Q: How does a small protein grip a surface that mixes exposed hydrophobic side chains, charged groups and a strand's backbone? The target is a Terrabacteria protein annotated as bacteriocin-protection, YdeI or OmpD-associated.

Target: MERDEQASNPATPVPPSSSSHPATWNFDYPVYHAETRAQVRAWLLHNHRTAPGLWLCSWRTPTGRPRCPYPEVVEEAICVGWVDSTMNILDEERGLQLLAPRRPKSTWTRLNRQRVADMEAAGLMTEAGRRAVEAAKANGYWTILDPVEDLIEPDELARALDAEPAARAAWDAFPPSARKQMLWWVISAVREATRDKRIATIVTKAARGERAT

Starting minibinder: DDDDDDDLDDQDIFFELLMALRAFSGNGSVQFSFDKEDFQFYSRRDLKRLLRVLRRAISQGISLDRDMARDFLRDNGISGSFAEAILSQFSR

Computed backbone of the complex, before any changes:
Amino acid sequence: MERDEQASNPATPVPPSSSSHPATWNFDYPVYHAETRAQVRAWLLHNHRTAPGLWLCSWRTPTGRPRCPYPEVVEEAICVGWVDSTMNILDEERGLQLLAPRRPKSTWTRLNRQRVADMEAAGLMTEAGRRAVEAAKANGYWTILDPVEDLIEPDELARALDAEPAARAAWDAFPPSARKQMLWWVISAVREATRDKRIATIVTKAARGERAT
Amino acid sequence: DDDDDDDLDDQDIFFELLMALRAFSGNGSVQFSFDKEDFQFYSRRDLKRLLRVLRRAISQGISLDRDMARDFLRDNGISGSFAEAILSQFSR
Repeated sequence: MERDEQASNPATPVPPSSSSHPATWNFDYPVYHAETRAQVRAWLLHNHRTAPGLWLCSWRTPTGRPRCPYPEVVEEAICVGWVDSTMNILDEERGLQLLAPRRPKSTWTRLNRQRVADMEAAGLMTEAGRRAVEAAKANGYWTILDPVEDLIEPDELARALDAEPAARAAWDAFPPSARKQMLWWVISAVREATRDKRIATIVTKAARGERAT
Repeated sequence: DDDDDDDLDDQDIFFELLMALRAFSGNGSVQFSFDKEDFQFYSRRDLKRLLRVLRRAISQGISLDRDMARDFLRDNGISGSFAEAILSQFSR
């Protein structure tokens, strides 16, 4: 019997207001309302090989109704090689979290790497999850965010900022979140010409006290 | 009301931000969505501060068009692709 050996998982009913979502919203993935970690795990184990994604529906915290805590949702997604991404609101009482299979260039934070270690230690990790981790290690995306998380400037950016004292001063005054966003913007450029243009834009805008992105 | 924010996980903060932005934009349809790459580097504290400021503006009856919302977000440290994702949901 394969790893998703539960013959079926009784669907938690989508609350009656599912028909009240905006008419322009297209549910291009299954919608499943889960109230417990066990329900999230059961759905993922049963469906992760065949489903293209999941809109995980949950009660919003102000309702006082049960839900799977978000860190546990992330853990269960990691266990099957899936990732959280887009968030939305279904209605006044319910939120939606898109979960989907990781793409090859899906990045990993230090926190999510620790979650992998935790899931292995707990015996919860699946072979699909391990394959996603090994792919990320092989393509460099396991650690590509580390310099960004550490606020390490690429050499070319550092030199360009240092050459423009007004830009350097403004850059150093930007909050960490803004600097990380711009560092990722530079690092994620595929072509060298794009990277150089992004560096120039950062420096030019910083000299005017403005953020490039 | 700050005590309630201490119980929120990261997803809760985003759901509450989406609810607040929906109310603030005046749009009858909820079309807000946040891609992880747009917000992944904002700290929990940054997002809680934004939520608190938005809720205060709503309680005071403040109404913003897109350009005023842009200035509001910038003044509260929100810029770039995250700001543009938020602003794209404003109908005016």

A: It needs to cover the greasy patches while giving polar groups partners. Every structure and binding effect here is computed, not measured. Each step mutates the reference, the best binder so far.

Q: What does Arg22Lys do?

A: Predicted affinity is about unchanged, so the reference stays. Arginine only grazes target Ile89 and Asp91, and lysine makes no steady contact.

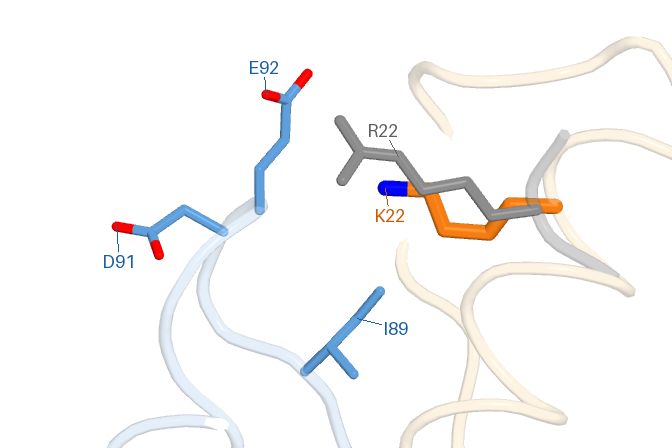
Arg22Lys, with the old side chain gray, the new one orange, and target Ile89, Asp91 and Glu92 blue. Dashes in these pictures mark polar contacts in a single prediction; the description keeps to bonds found in a majority of the models.

Q: And Val30Gln?

A: It scores level with the reference and is dropped. Neither side chain engages the target steadily.

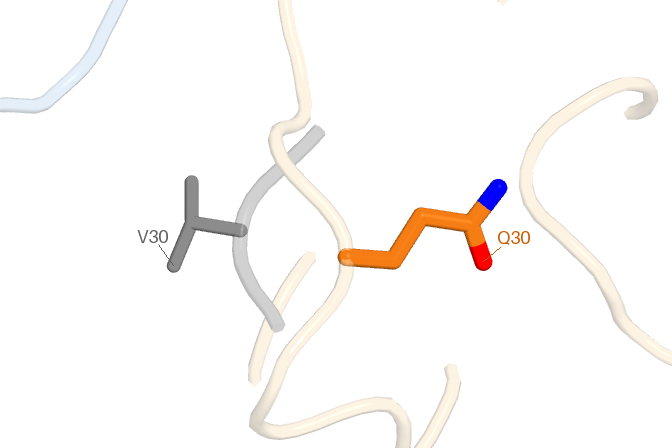
Val30Gln, with the old binder overlaid on the new pose and no target residue nearby.

Q: What about Glu16Ile/Gln31Gly/Ser81Lys?

A: Predicted affinity is far lower. Ile16 loses the salt bridge to target Arg60, Gly31 loses the hydrogen bond to target Thr24, and Lys81 finds no partner. The missing polar bonds plausibly matter, though no mutation is isolated.

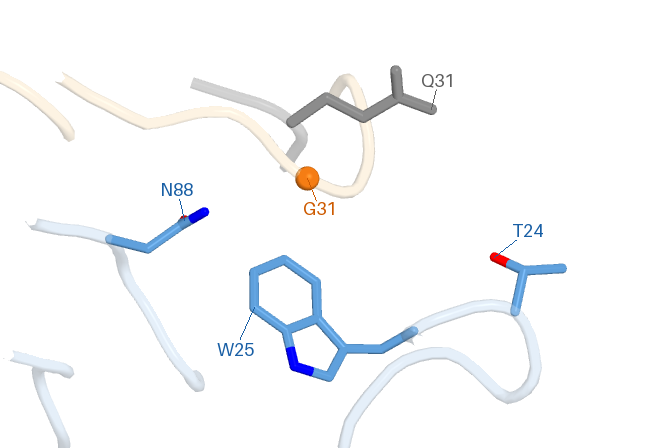
Gln31Gly beside target Thr24, Trp25 and Asn88.

Q: How does Phe14Trp/Phe34Tyr/Lys36Arg fare?

A: It scores below the reference. Trp14 still meets target Met87, but Tyr34 loses the backbone hydrogen bond to that residue. Arg36 gives up a salt bridge with target Asp84 and approaches target Arg102, which may repel it.

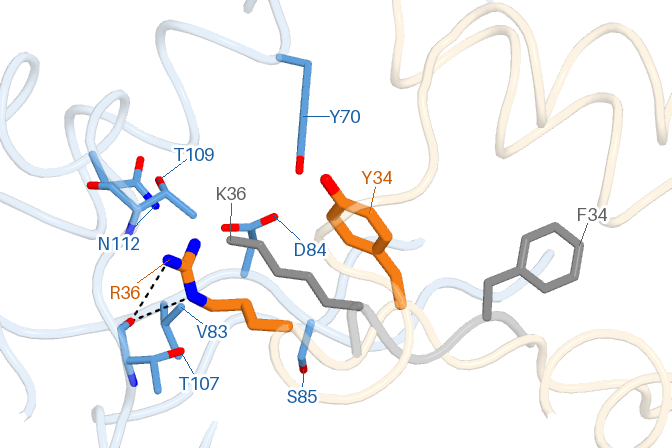
Lys36Arg and Phe34Tyr near target Val83, Asp84 and Ser85.

Q: And Leu18Thr/Tyr42Phe/Ser81Phe?

A: The modelled interface deteriorates sharply. Leu18 covers target Met87, Asn88 and Ile89, whereas the smaller, polar threonine reaches only Ile89. Phe42 moves from target Ser177 to Gln181 and Phe81 meets target Trp185 and Thr213, apparently without compensating.

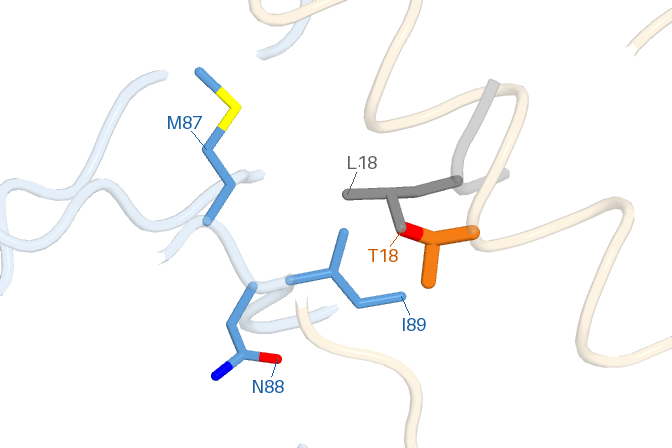
Leu18Thr against target Met87, Asn88 and Ile89.

Q: What does Met19Tyr do?

A: It is predicted to bind more tightly and becomes the reference. Tyrosine keeps methionine's packing against target Arg60, Ile89 and Glu92 and adds hydrogen bonds to the backbone of target Asp91 and Arg94. A ring tipped with a hydroxyl can do both jobs, which probably explains the gain.

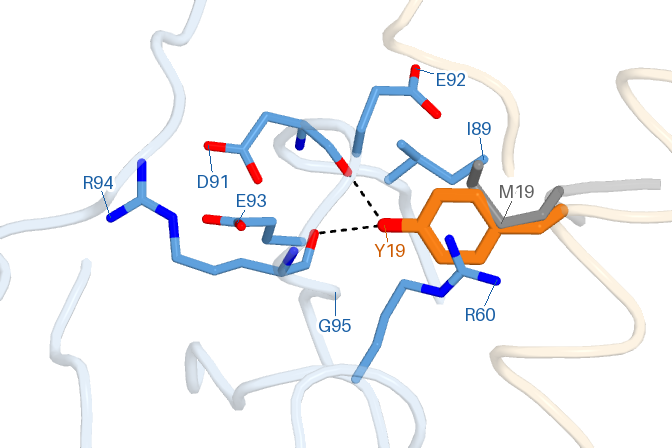
Met19Tyr among target Arg60, Ile89, Asp91, Glu92 and Arg94.

Q: And Gln31His?

A: Predicted binding hardly changes, so glutamine stays. It rests against target Trp25, which histidine merely brushes, suggesting that this contact contributes little.

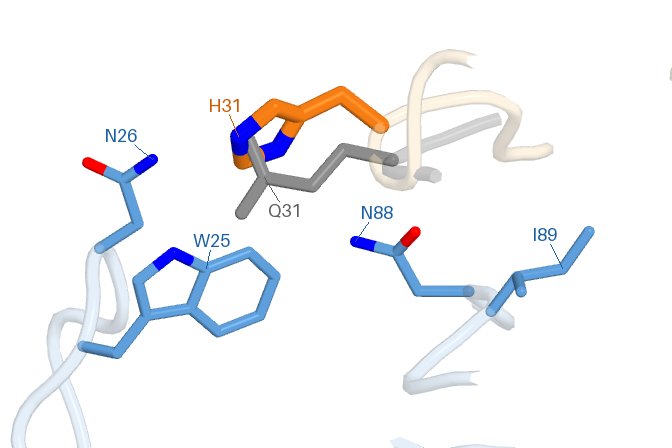
Gln31His near target Trp25 and Asn88.

Q: What about Gln11Arg/Phe14Ile/Glu16Lys?

A: This step is predicted to diminish binding greatly. Lys16 puts a positive charge beside target Arg60, turning a salt bridge into likely repulsion. Ile14 loses target Tyr70 and the pose shifts, although Arg11 gains a hydrogen bond to target Gln97.

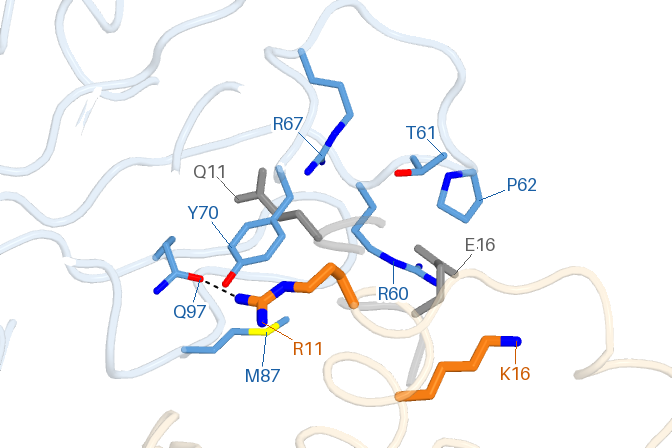
Gln11Arg and Glu16Lys with target Arg60, Tyr70, Met87 and Gln97.

Q: How does Gln11Pro/Gln31His/Phe34Ile fare?

A: The modelled interface improves, and all three carry forward. Pro11 nestles against target Pro69 and Pro71, where glutamine made only glancing contact. His31 meets target Pro22 and Trp25, while Ile34 preserves the backbone bond to target Met87. Histidine alone was neutral, so proline's packing is a plausible contributor, but its share is unknown.

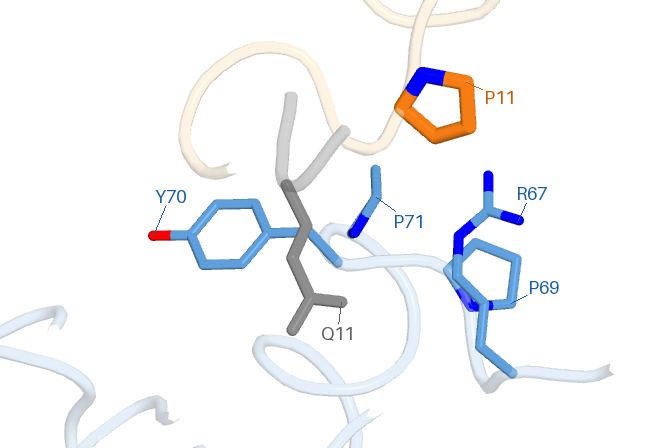
Gln11Pro near target Pro69, Tyr70 and Pro71, with the old binder overlaid on the new pose.

Q: And Arg22Lys/Phe32Val/Tyr42Trp?

A: It scores far below the reference. Lys22 keeps the salt bridge that arginine now makes with target Glu92, and Val32 gains a backbone bond to target Ile89. Trp42 loosens from target Ser177, and neighbouring binder Phe41 loses target Leu145. These mixed changes don't readily explain so large a drop.

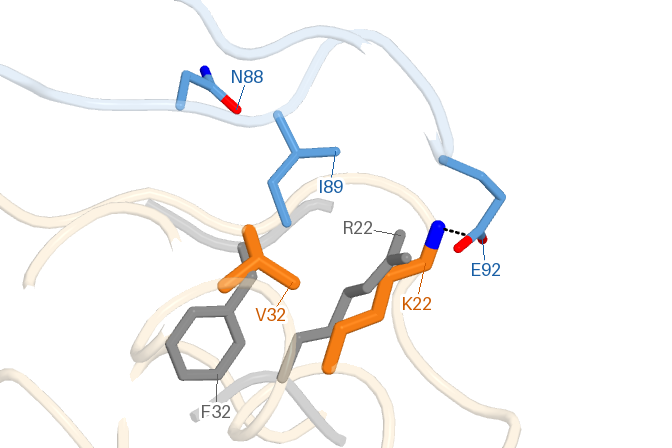
Arg22Lys and Phe32Val beside target Asn88, Ile89 and Glu92.

Q: What does Pro11Leu/Ile78Asp do?

A: Predicted affinity is much lower. Leu11 leaves the target's Pro69 and Pro71 for its Arg67, Tyr70 and Met87. Asp78 has no steady partner, and binder Ser79 loses its hydrogen bond to target Arg211. Either mutation could be responsible.

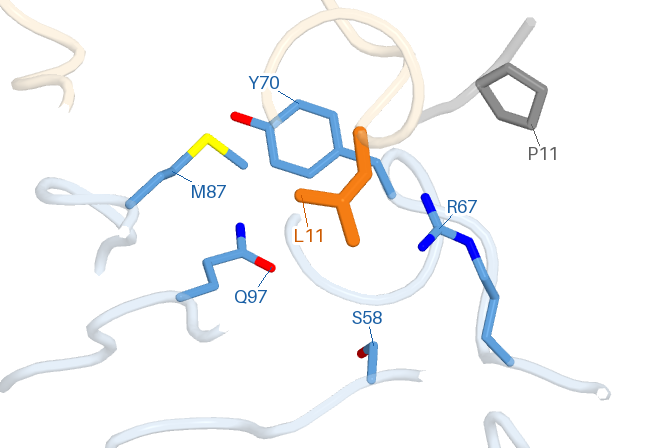
Pro11Leu near target Arg67, Tyr70 and Met87, with the old binder overlaid on the new pose.

Q: What about Phe15Leu/Ser81Asp?

A: The pair is predicted to boost binding and joins the reference. Leu15 keeps hydrophobic packing against target Met87 and Gly95, exchanging target Leu96 for Arg60. Asp81 settles against target Thr213, which serine only skimmed, and forms a backbone-to-backbone hydrogen bond. That bond doesn't use the carboxylate, so any benefit may come from positioning, and neither mutation can take sole credit.

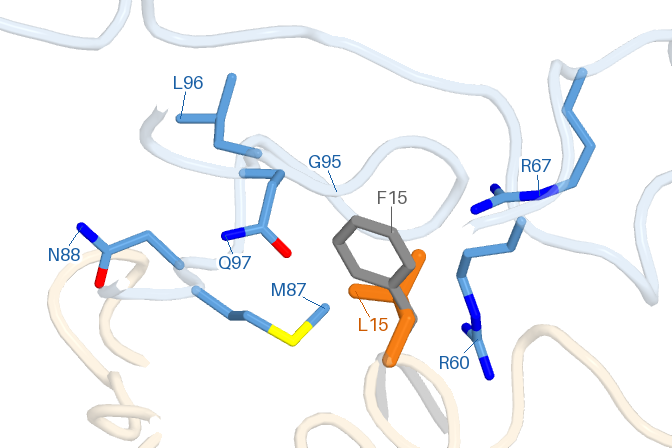
Phe15Leu among target Arg60, Met87, Gly95 and Leu96.

Q: And Leu18Ala/Ser25Gly?

A: It is predicted to bind more weakly. Ala18 keeps target Ile89 but loses Met87 and Asn88, as threonine did, suggesting that leucine's reach matters. Binder position 25 has no steady contact either way, though glycine may destabilize its helix.

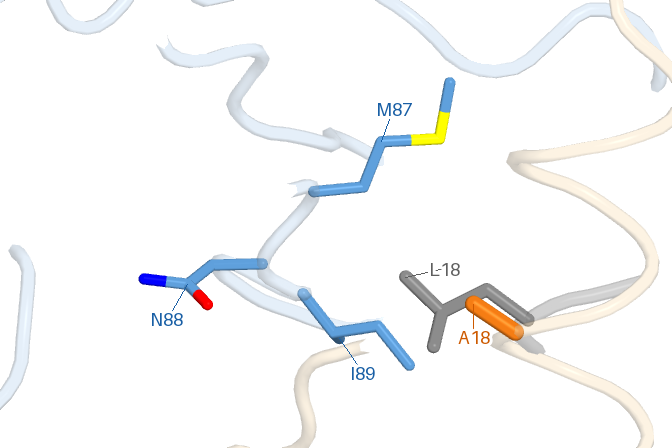
Leu18Ala against target Met87, Asn88 and Ile89.

Q: How does Asp12Ser/Lys36His fare?

A: The modelled interface deteriorates badly. Ser12 loses aspartate's salt bridge to target Arg67 and its hydrogen bond to the backbone of target Tyr70. His36 trades the salt bridge with target Asp84 for a hydrogen bond. The pose shifts, perhaps because both charge anchors are gone.

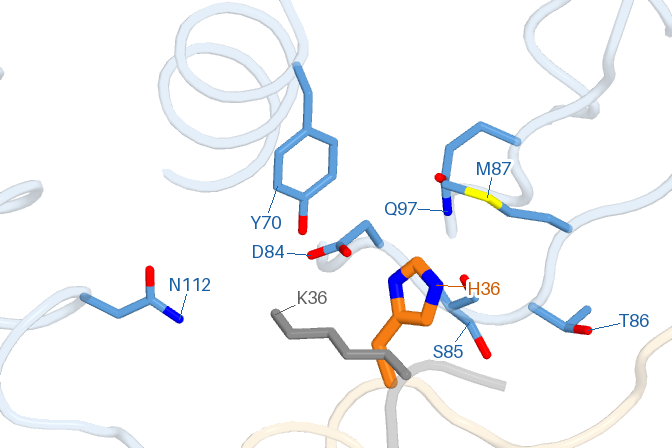
Lys36His beside target Asp84 and Ser85.

Q: What does Phe32Val do alone?

A: Predicted affinity is far lower. Both side chains only graze target Met87, Asn88 and Ile89, so direct contacts don't explain it. Binder Asp12 loses its bond to target Tyr70, and the ring may be supporting the binder's own shape. This mutation could also account for the earlier drop with Arg22Lys/Phe32Val/Tyr42Trp.

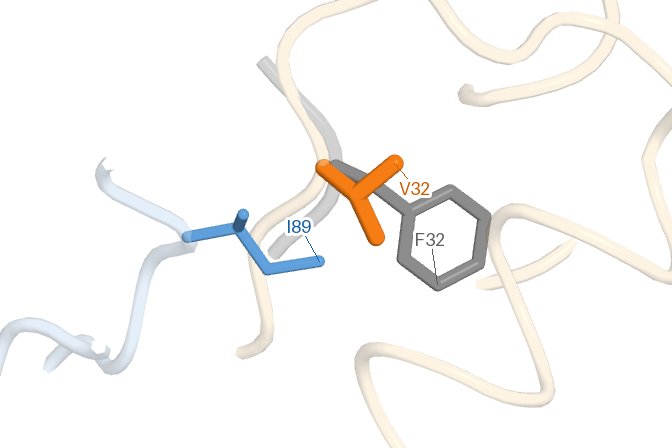
Phe32Val near target Ile89.

Q: And Arg22Lys/Phe32Val/Arg45Glu?

A: It is predicted to bind much more weakly. Lys22 loses the salt bridge to target Glu92, binder position 45 remains without steady contact, and the pose shifts. Val32, just brushing target Asn88, is damaging alone, so the others' effects are unclear.

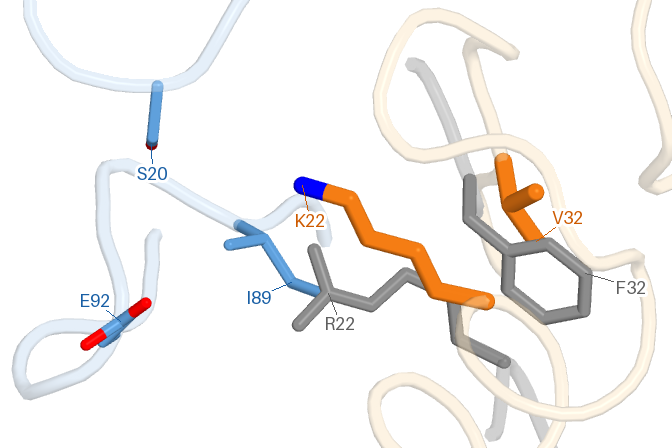
Arg22Lys and Phe32Val with target Ser20, Ile89 and Glu92.

Q: What about Phe14Leu/Arg22Lys?

A: It scores far below the reference. Phe14 spans target Tyr70 and Met87, but leucine holds neither, and Lys22 again loses target Glu92. Both may count, since Arg22Lys was neutral only in a design that lacked that salt bridge.

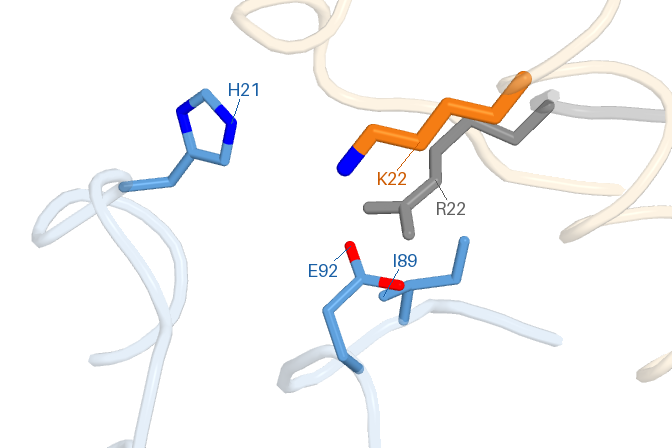
Arg22Lys near target His21, Ile89 and Glu92.

Q: Which design is best overall?

A: The one carrying Gln11Pro/Phe15Leu/Met19Tyr/Gln31His/Phe34Ile/Ser81Asp. Its predicted affinity is far higher than the starting binder's, and its interface is modelled with confidence.

Final minibinder: DDDDDDDLDDPDIFLELLYALRAFSGNGSVHFSIDKEDFQFYSRRDLKRLLRVLRRAISQGISLDRDMARDFLRDNGISGDFAEAILSQFSR

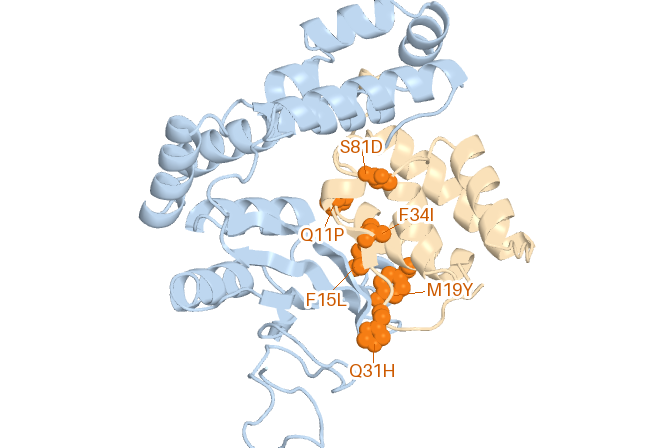
The final complex, with the target pale blue, the binder pale orange and mutated side chains as orange spheres.

Q: What does this target want from a binder?

A: The predictions favor hydrophobic cover over target Met87 and Ile89, supplied by binder Phe14, Leu15, Leu18 and Tyr19 along one helix. Tyr19, which also bonds to the target's backbone, is the only gain traced to a single mutation. Around this core they favor complementary charges: binder Asp12, Glu16, Arg22 and Lys36 pair with target Arg67, Arg60, Glu92 and Asp84, respectively.

They also favor backbone bonds from binder Ile34 to target Met87 and from binder Asp81 to target Thr213, and a compact binder Pro11 against the target's prolines. The binder's aromatic Phe41 and Tyr42 cover a helical patch that includes target Trp184 and Ser177.

The modelled results argue against shrinking binder positions 14 and 18, breaking the charge pairs or placing a positive charge beside target Arg60. They also favor keeping binder Phe32, which shows that a residue can matter greatly while making almost no contact.